# Side-chain swaps in a nanobody designed against a Uma2 family endonuclease

Target, a Uma2 family endonuclease sequence from a Chloroflexota bacterium: MNFYRIMGLMGKGSLMLHERLYTPTEFLEFVQQPENAGRWFELVQGEIVEVPPPTILHTLIGTAFARFLGNFVTTHHLGYVTADGGAYMLGPGMIYVPDAAYISYERAPHVPEKYFLAAPDLAVEIVSPNDKPHEVQKKVANYLEAGTRLVWVVYPEEKAVYVWRKADEGQMLVKKVDLNGILEGDDVLPGFQLAVRDVFPE

Starting binder, a 118-residue nanobody (VHH): QVQLVETGGGLVQAGGSLRLSCATSGFFSNIILAGWYRQAPGKERELVASISRSGAPKYADSVKGRFTISRDNAKNTISLEMNSLKPDDTAVYYCNILILGYGIQSNWGQGTQVTVSS

Folding the sequences together gives this model.
């Protein structure tokens, strides 16, 4: 029996700690249970989270990011780019599947069997209308803490991209790039530029 | 949705052979793990054999040396060649795949009966 602090619980003295945390192996076993078949999951800090299906618009935007990043990364021989379906282990209790991502050859010299064993250098996350702002910010923080250097959070309804970076002392920096703006690769992909309007259909 | 259809089950005498096949309606390009499981009456479903994306197999101790798992991406099939069958191998055999999409998902077939008579 594991004993964890239960966040937000007051007035009952010492309650049962948080439920046990899942390893990647245990997570895959959970996903394979017959009652869980056909459902989509991620592993977030040892907790299993069900993932809703993306919309067609979501998928089109993700494909555009993967195409532009892939063209640049391949031309410059920098690493791998994944679209939807690339999984990354950010830590012992975190397996994320970003909508698009770039991982350098320094972090991943070879294509893995199951999932990349390091955080991507750049992750793209496209927000669905039902996503809660707190959960999006938590996902960004987890990427940056795991060593992702640049996180692009895309809001399709707003037609804007929020660029997140780690700052000193555990802080995060964010800037908004709207439809008329240009996404820059900064020190992660030097010389990369992508007009925000180019990732949205029509 | 990916659908799995198992074939190749049946009745066989001890020492005999069977080949199970699992067909999908889609390509296996994003399958990270595929496997065969079995469930005897009154028992829990257990892993028999699995095969990774690169083709690396794993086997339960009870079937090592007798069973061979393989995967054919061109035919979208996962096969289990079962040799030297024993009455204890009697079970419903299920195919399972683990796939990557916008998350991680598994899918099961409906199962095929294998009965080994003494």
């Amino acid at each position: 029996m594991n004993f964890y602090r239960i966040m937000g619980l007051m007035g009952k003295g010492s309650l049962m700690l948080h439920e046990r945390l899942y390893t990647p192996t245990e997570f895959l076993e959970f996903v394979q249970q017959p009652e869980n078949a056909g459902r989509w999951f991620e592993l977030v800090q040892g907790e299993i989270v069900e993932v809703p299906p993306p919309t067609i618009l979501h998928t089109l935007i993700g494909t555009a990011f993967a195409r532009f990043l892939g063209n640049f990364v391949t031309t410059h021989h920098l690493g791998y780019v994944t679209a939807d379906g690339g999984a990354y282990m950010l830590g012992p209790g975190m397996i994320y599947v970003p909508d698009a991502a770039y991982i350098s050859y320094e972090r991943a010299p070879h294509v893995p069997e199951k999932y990349f064993l390091a955080a991507p250098d750049l992750a793209v996350e496209i927000v669905s209308p039902n996503d809660k702002p707190h959960e999006v910010q938590k996902k960004v923080a987890n990427y940056l803490e795991a060593g992702t250097r640049l996180v692009w959070v895309v809001y399709p309804e707003e037609k804007a991209v929020y660029v997140w970076r780690k700052a000193d002392e555990g802080q995060m920096l964010v800037k908004k790039v709207d439809l008329n703006g240009i996404l820059e690769g900064d020190d992660v992909l030097p010389g990369f530029q992508l007009a925000v309007r180019d990732v949205f259909p029509e | 949705q990916v659908q799995l259809v198992e074939t190749g089950g049946g009745l066989v005498q001890a020492g005999g052979s069977l080949r199970l096949s699992c067909a999908t309606s889609g390509f296996f390009s994003n399958i990270i793990l595929a496997g065969w499981y079995r469930q005897a009456p009154g028992k829990e479903r257990e892993l028999v054999a699995s095969i990774s994306r690169s083709g690396a197999p794993k086997y339960a101790d009870s079937v090592k040396g007798r069973f061979t798992i393989s995967r054919d991406n061109a035919k979208n099939t996962i096969s289990l060649e079962m040799n030297s069958l024993k009455p204890d191998d009697t079970a419903v055999y299920y195919c399972n795949i683990l796939i990557l999409g916008y998350g991680i998902q598994s899918n099961w077939g409906q199962g095929t009966q294998v009965t080994v008579s003494s």

The site combines a helical patch (target Phe27, Leu28, Val31 and Gln32), a strand (target Arg39 to Phe41) and loops around target Pro53, Gly85 and Lys114. The binder's CDR3 makes most of the starting contacts, while CDR1 reaches target Lys114 and CDR2 reaches target Glu113. Residues are numbered sequentially along each chain, without an antibody numbering scheme, and every swap is in the binder. All structures and binding effects here are computed, not measured.

## 1. p.Tyr102Leu/p.Ile104Met

What p.Tyr102Leu/p.Ile104Met does is reduce predicted binding, so the starting design stays. In CDR3, Tyr102 hydrogen-bonds to target Trp40 and lies along target Val51 to Pro54. Leucine loses that bond, a backbone bond to target Asp84, and contact with target Val51 and Pro52. Met104 keeps the isoleucine's contacts and adds target Val31, while binder Leu98 loses target Leu28. The missing polar ring at 102 is a plausible cause, though the swaps are not separated.

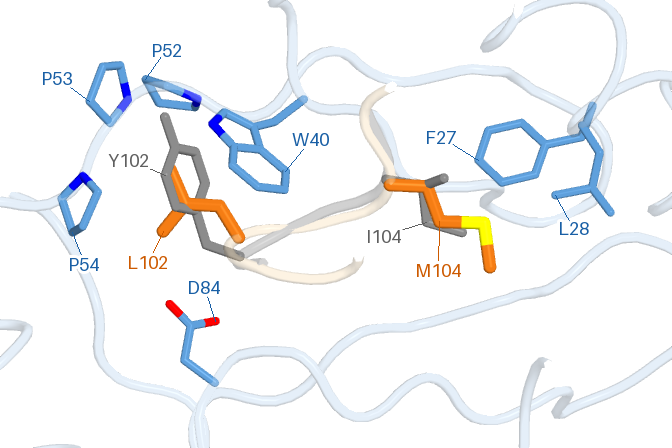
The p.Tyr102Leu/p.Ile104Met swaps near target Phe27, Trp40 and Pro52 to Pro54, with old side chains gray, new ones orange and target residues blue. Throughout, dashed lines are the polar contacts of just the one model drawn; the text follows the consensus of the predictions, so the two can differ.

## 2. p.Leu98Asn/p.Leu100His

Relative to the starting design, p.Leu98Asn/p.Leu100His gives a much poorer predicted binder and is dropped. Binder Leu98 rests against target Leu28 and Val31, and binder Leu100 against target Gly85 and Ala87. The variant cannot be placed reliably, so its contacts are unknown. Polar side chains probably suit these largely nonpolar surfaces poorly.

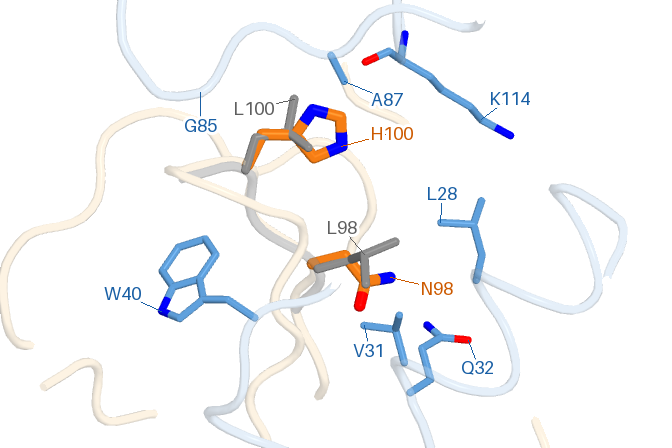
The p.Leu98Asn/p.Leu100His swaps with target Leu28, Val31, Gly85 and Ala87.

## 3. p.Asn30Lys/p.Ile32Lys

The modelled grip of the p.Asn30Lys/p.Ile32Lys variant loosens, and neither CDR1 swap is kept. Lys30 forms a salt bridge with target Asp84, where asparagine had no steady contact. However, Lys32 only grazes target Glu113 and Lys114, whereas isoleucine sat against Lys114. Binder Leu98 also loses target Leu28 and Val31. Lost packing and neighboring positive charges may outweigh the new bridge.

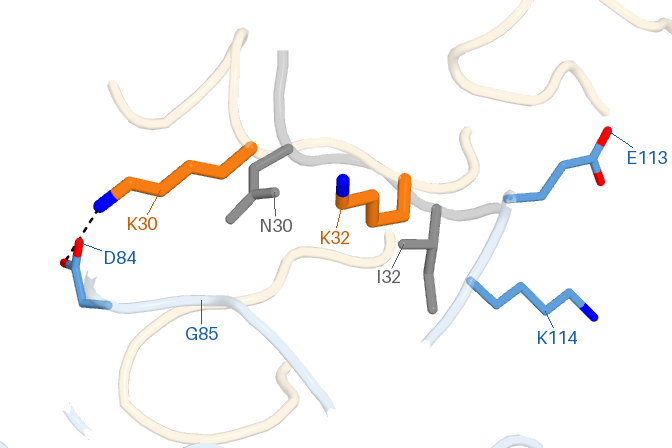
The p.Asn30Lys/p.Ile32Lys swaps with target Asp84, Glu113 and Lys114.

## 4. p.Ile99Gln/p.Gln105Ser

The predicted outcome of p.Ile99Gln/p.Gln105Ser is improved engagement, and this variant becomes the best design so far. In CDR3, Gln99 lies against target Trp40 as isoleucine did. Ser105 also keeps Trp40, but gives up packing with target Gly38 and Arg39 and moves the hydrogen bond from the Gly38 backbone to that of Arg39. A short hydroxyl side chain may fit this strand more neatly, although the contacts do not clearly explain the gain.

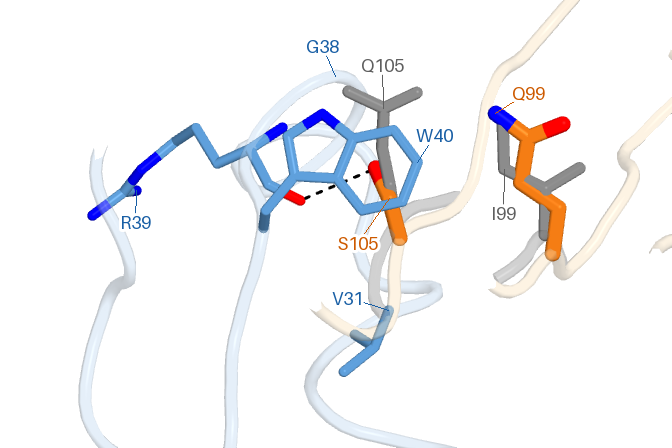
The p.Ile99Gln/p.Gln105Ser swaps with target Gly38, Arg39 and Trp40.

## 5. p.Tyr102Trp/p.Ser106His

All told, the p.Tyr102Trp/p.Ser106His variant is predicted to bind far more weakly than the step 4 design and is set aside. Ser106, late in CDR3, nestles against target Val31 and Gln32. Its hydroxyl bonds to the Val31 backbone, and its own backbone pairs with target Gly38. No dependable binding mode emerges for the variant. Histidine could crowd that spot, or tryptophan could be too large beside target Trp40 and the prolines.

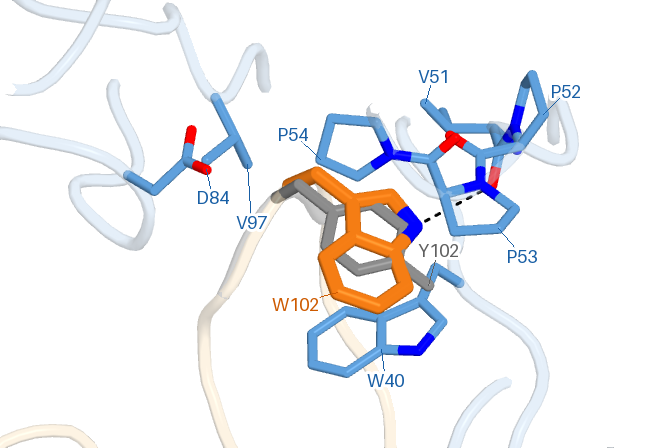
The p.Tyr102Trp swap with target Trp40 and Val51 to Pro54.

## 6. p.Ser105Arg/p.Ser106Thr

The p.Ser105Arg/p.Ser106Thr pair sharply reduces predicted binding and is not carried forward. Arg105 spreads over target Gly38 to Trp40 but lacks the serine's bond to the Arg39 backbone. Thr106 adds contact with target Ala37 yet, despite having a hydroxyl, loses the bond to target Val31. Binder Tyr102 also loses its bond to target Trp40 and its contact with Val51 and Pro52. The added bulk appears to disturb the loop beyond the swapped positions.

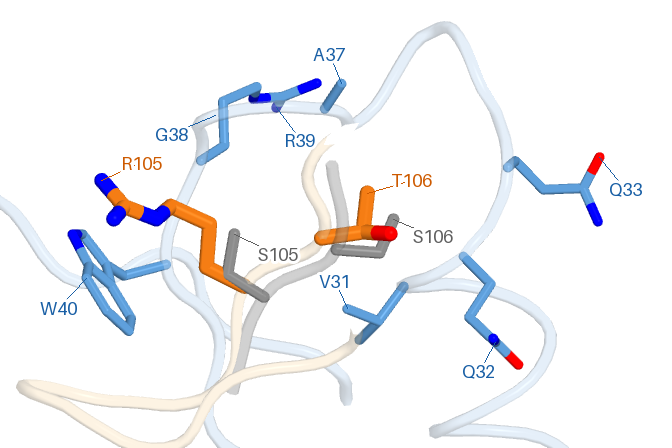
The p.Ser105Arg/p.Ser106Thr swaps with target Val31, Gln32 and Ala37 to Trp40.

## 7. p.Gly101Ala/p.Ser106Arg

Relative to the best design so far, p.Gly101Ala/p.Ser106Arg makes a far poorer predicted binder and is discarded. Binder Gly101 forms a backbone-to-backbone hydrogen bond with target Gly85, and Ser106 sits close to the target helix. The variant's placement is too uncertain to assign contacts. Arginine may not fit at 106, and alanine may restrict a CDR3 shape that glycine allows.

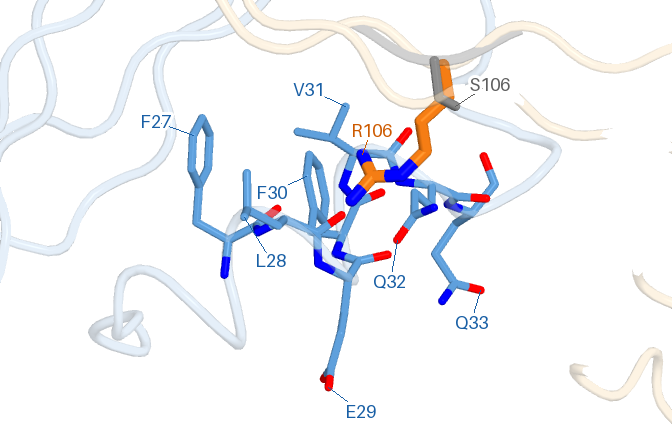
The p.Ser106Arg swap beside target Phe27 to Gln33, with the variant laid onto the earlier design's pose.

## 8. p.Arg53Lys/p.Tyr102Gln

The computed grip of the p.Arg53Lys/p.Tyr102Gln variant loosens, so the step 4 design stands. Position 53, in CDR2, only skims the target's Glu113 loop with either side chain. Gln102 gains hydrogen bonds to the target Pro52 backbone and, through its own backbone, to target Asp84. It loses the bond to target Trp40 and packing with Pro52 and Pro53. As with leucine, a side chain without a ring may cover the prolines less well.

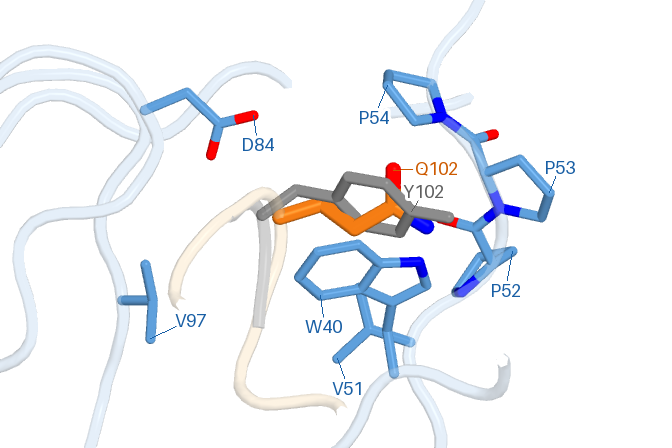
The p.Tyr102Gln swap with target Trp40, Val51 to Pro54 and Asp84.

## 9. p.Tyr102His/p.Ile104Phe

For predicted engagement, p.Tyr102His/p.Ile104Phe is an improvement, and both swaps are carried forward. Phe104 keeps the isoleucine's contacts with target Phe27 and Leu28 and its backbone bond to target Phe41. It also reaches target Val31, Ala87, Ile95 and Val97, apparently filling a hydrophobic pocket more completely.

His102 retains a ring against target Trp40, Pro53 and Pro54. It loses target Val51 and trades the Trp40 hydrogen bond for one to the Pro52 backbone. Elsewhere, binder Leu100 gains target Val97 and binder Ile32 loses target Lys114. The fuller pocket is an attractive explanation, but neither swap is tested alone.

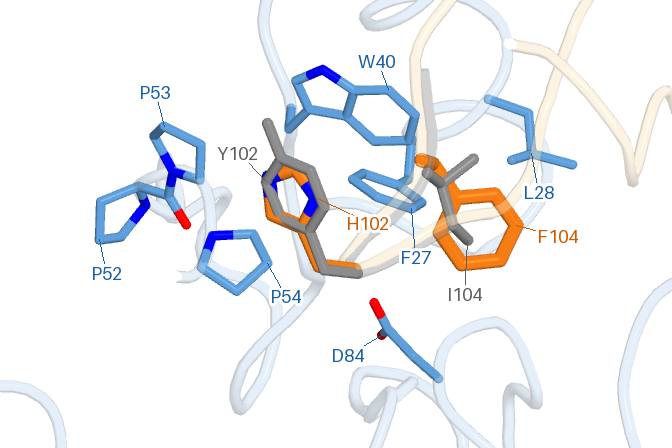
The p.Tyr102His/p.Ile104Phe swaps with target Phe27, Leu28, Trp40 and Pro52 to Pro54.

## 10. p.Arg53Tyr/p.Gly101Phe

Overall, the p.Arg53Tyr/p.Gly101Phe variant is expected to bind much more weakly than the step 9 design and is dropped. Tyr53 remains peripheral, like the arginine. Phe101 keeps the backbone bond to target Gly85 and adds contact with target Trp40, while binder Leu100 gains target Gly86. These contacts do not explain the loss. A side chain at 101 may strain the loop.

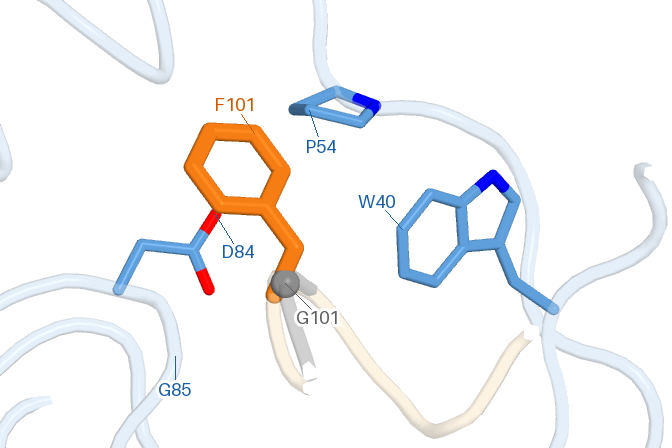
The p.Gly101Phe swap with target Trp40, Pro54, Asp84 and Gly85.

## 11. p.Ser54Gly/p.Ser106Gln

What p.Ser54Gly/p.Ser106Gln does is cut predicted binding severely, and it is not kept. Glycine removes the CDR2 hydroxyl that bonds to target Glu113, and glutamine puts a longer side chain where serine bonds to target Val31. The model settles on no trustworthy arrangement, so either change could be responsible.

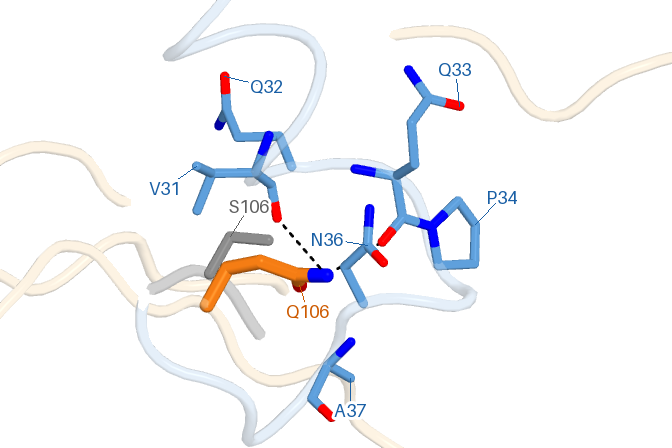
The p.Ser106Gln swap with target Val31 to Pro34, Asn36 and Ala37.

## 12. p.Gly101Gln/p.Ser106Tyr

Against the best design so far, p.Gly101Gln/p.Ser106Tyr yields a much poorer predicted binder and is set aside. Both swaps enlarge small residues that bond to the target backbone, at Gly85 for position 101 and at Val31 and Gly38 for position 106. The variant has no reliable placement, which is consistent with crowding or loop strain.

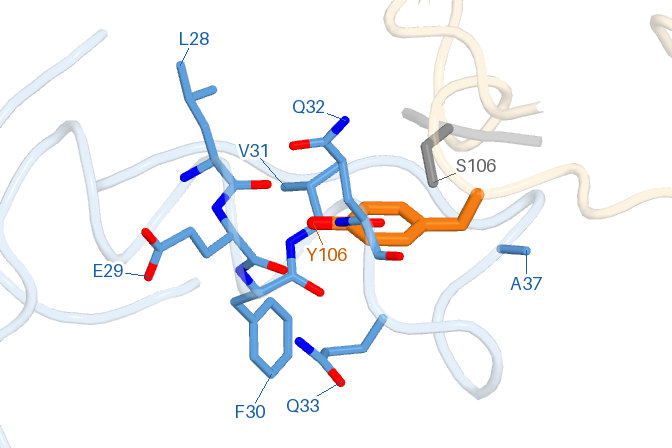
The p.Ser106Tyr swap beside target Leu28 to Gln33 and Ala37, with the variant laid onto the earlier design's pose.

## 13. p.Gly101Ile/p.Ser106Ala

The modelled grip of the p.Gly101Ile/p.Ser106Ala variant loosens greatly, leaving the step 9 design in place. Ile101 keeps the bond to target Gly85. Ala106 keeps the serine's contacts except the hydrogen bond to target Val31. New bonds from binder Asn30 to target Gly85 and from binder His102 to target Asp84 do not compensate, nor does the return of binder Ile32 to target Lys114. Alanine is small, so crowding at 106 is an unlikely cause. The lost hydroxyl, the lost glycine or both may matter.

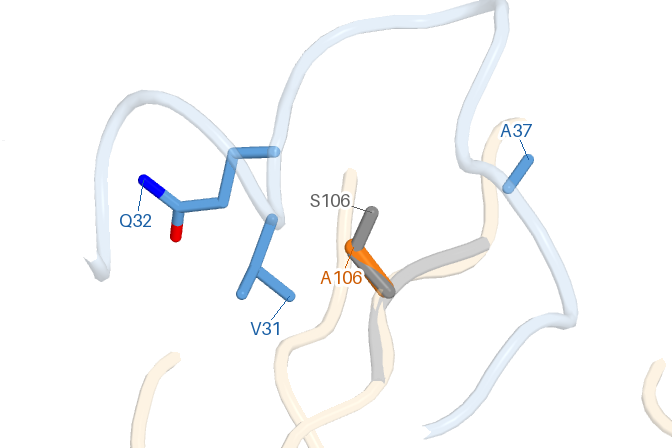
The p.Ser106Ala swap with target Val31, Gln32 and Ala37.

## 14. p.Ser52Arg/p.Leu100Ser

The computed outcome of p.Ser52Arg/p.Leu100Ser is a loss of engagement, and the pair is discarded. In CDR2, Arg52 forms a salt bridge with target Glu113, which the serine only brushes at this stage. Ser100 bonds to the target Gly85 backbone but gives up the leucine's contacts with target Ala87 and Val97. Binder His102 loses target Trp40 and gains target His58, and binder Leu98 gains target Gln32. The new polar interactions seem not to repay the lost nonpolar packing.

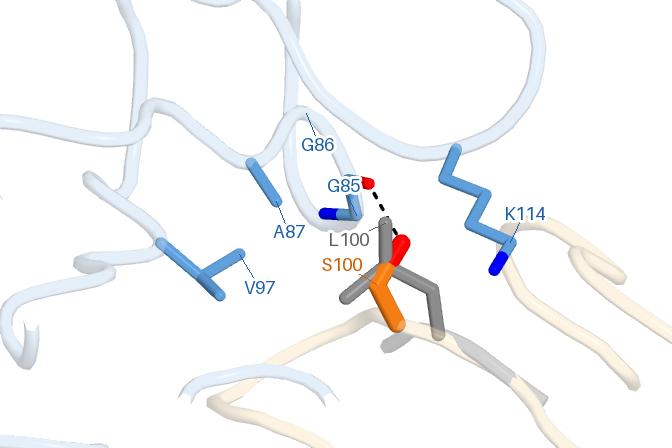
The p.Leu100Ser swap with target Gly85 to Ala87 and Val97.

## 15. p.Leu33Glu/p.Leu100Val

All told, the p.Leu33Glu/p.Leu100Val variant is predicted to bind more strongly and becomes the best design so far. In CDR1, Leu33 hardly reaches target Gln32, whereas Glu33 forms a salt bridge with target Lys114. Val100 loses target Ala87 but, unlike serine, keeps target Val97 as well as Gly85. Binder Ile32 regains target Lys114, and binder Leu98 adds target Gln32. The gain plausibly comes from adding a charge pair while preserving nonpolar contact.

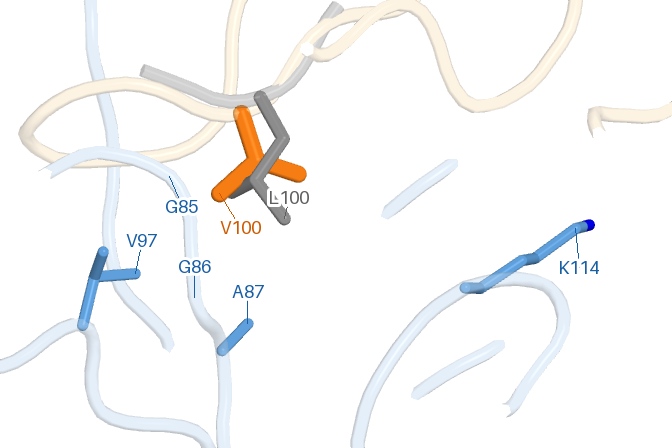
The p.Leu100Val swap with target Gly85 to Ala87, Val97 and Lys114.

## 16. p.Glu33Asp/p.Leu98Tyr

The p.Glu33Asp/p.Leu98Tyr pair reduces predicted binding relative to step 15 and is not kept. Asp33 preserves the salt bridge with target Lys114. Tyr98 keeps the leucine's contacts and adds hydrogen bonds to target Gln32 and the target Leu28 backbone. Binder Tyr37 and Asn96 gain packing with target Gln32 and binder His102 gains a backbone bond to target Asp84, but binder Ser106 loses Gln32. The contacts offer no clear explanation, though tyrosine may crowd the helix or aspartate may reach the lysine less comfortably.

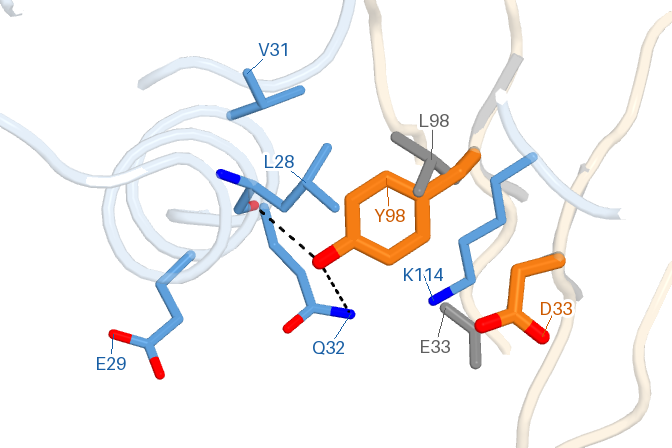
The p.Glu33Asp/p.Leu98Tyr swaps with target Leu28, Val31, Gln32 and Lys114.

## Final design

The best design overall is that of step 15, carrying p.Leu33Glu/p.Ile99Gln/p.Leu100Val/p.Tyr102His/p.Ile104Phe/p.Gln105Ser. Its predicted binding is far better than at the start, and its interface is modelled with confidence.

Final sequence: QVQLVETGGGLVQAGGSLRLSCATSGFFSNIIEAGWYRQAPGKERELVASISRSGAPKYADSVKGRFTISRDNAKNTISLEMNSLKPDDTAVYYCNILQVGHGFSSNWGQGTQVTVSS

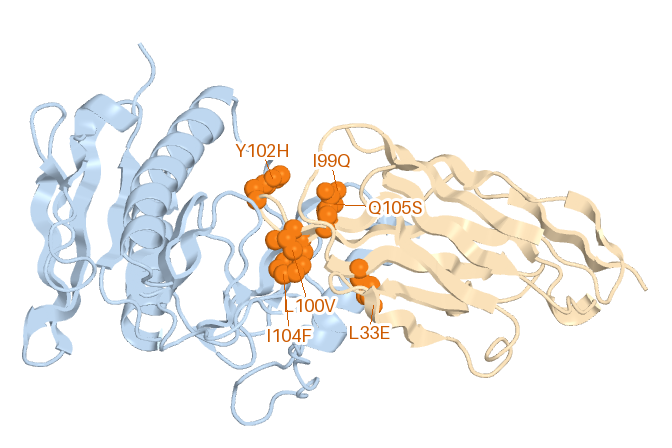
The whole final complex, with the target pale blue, the binder pale orange and side chains that differ from the start as orange spheres.

## What the predictions favor

The swaps all come in pairs, so preferences at single positions are inferences. The predictions favor a CDR3 that pairs with the target backbone, through binder positions 101, 104 and 106 to target Gly85, Phe41 and Gly38. Phenylalanine suits binder position 104, in the pocket lined by target Phe27, Leu28, Val31, Ala87, Ile95, Val97 and Tyr115. Aliphatic side chains suit binder positions 98 and 100. A modest polar ring suits 102, while glutamine at 99 and serine at 105 sit well beside target Trp40.

Around this core, the favored design meets target Lys114 with binder Ile32 and Glu33, and target Glu113 with binder Ser52 and Ser54. Binder Tyr37, Asn96 and Trp108 hydrogen-bond to target Gln32.

The predictions argue most strongly against replacing binder Gly101 or Ser106, since every variant that changes either fares far worse. They also disfavor polar replacements at 98 or 100, and salt bridges gained at the expense of nonpolar packing.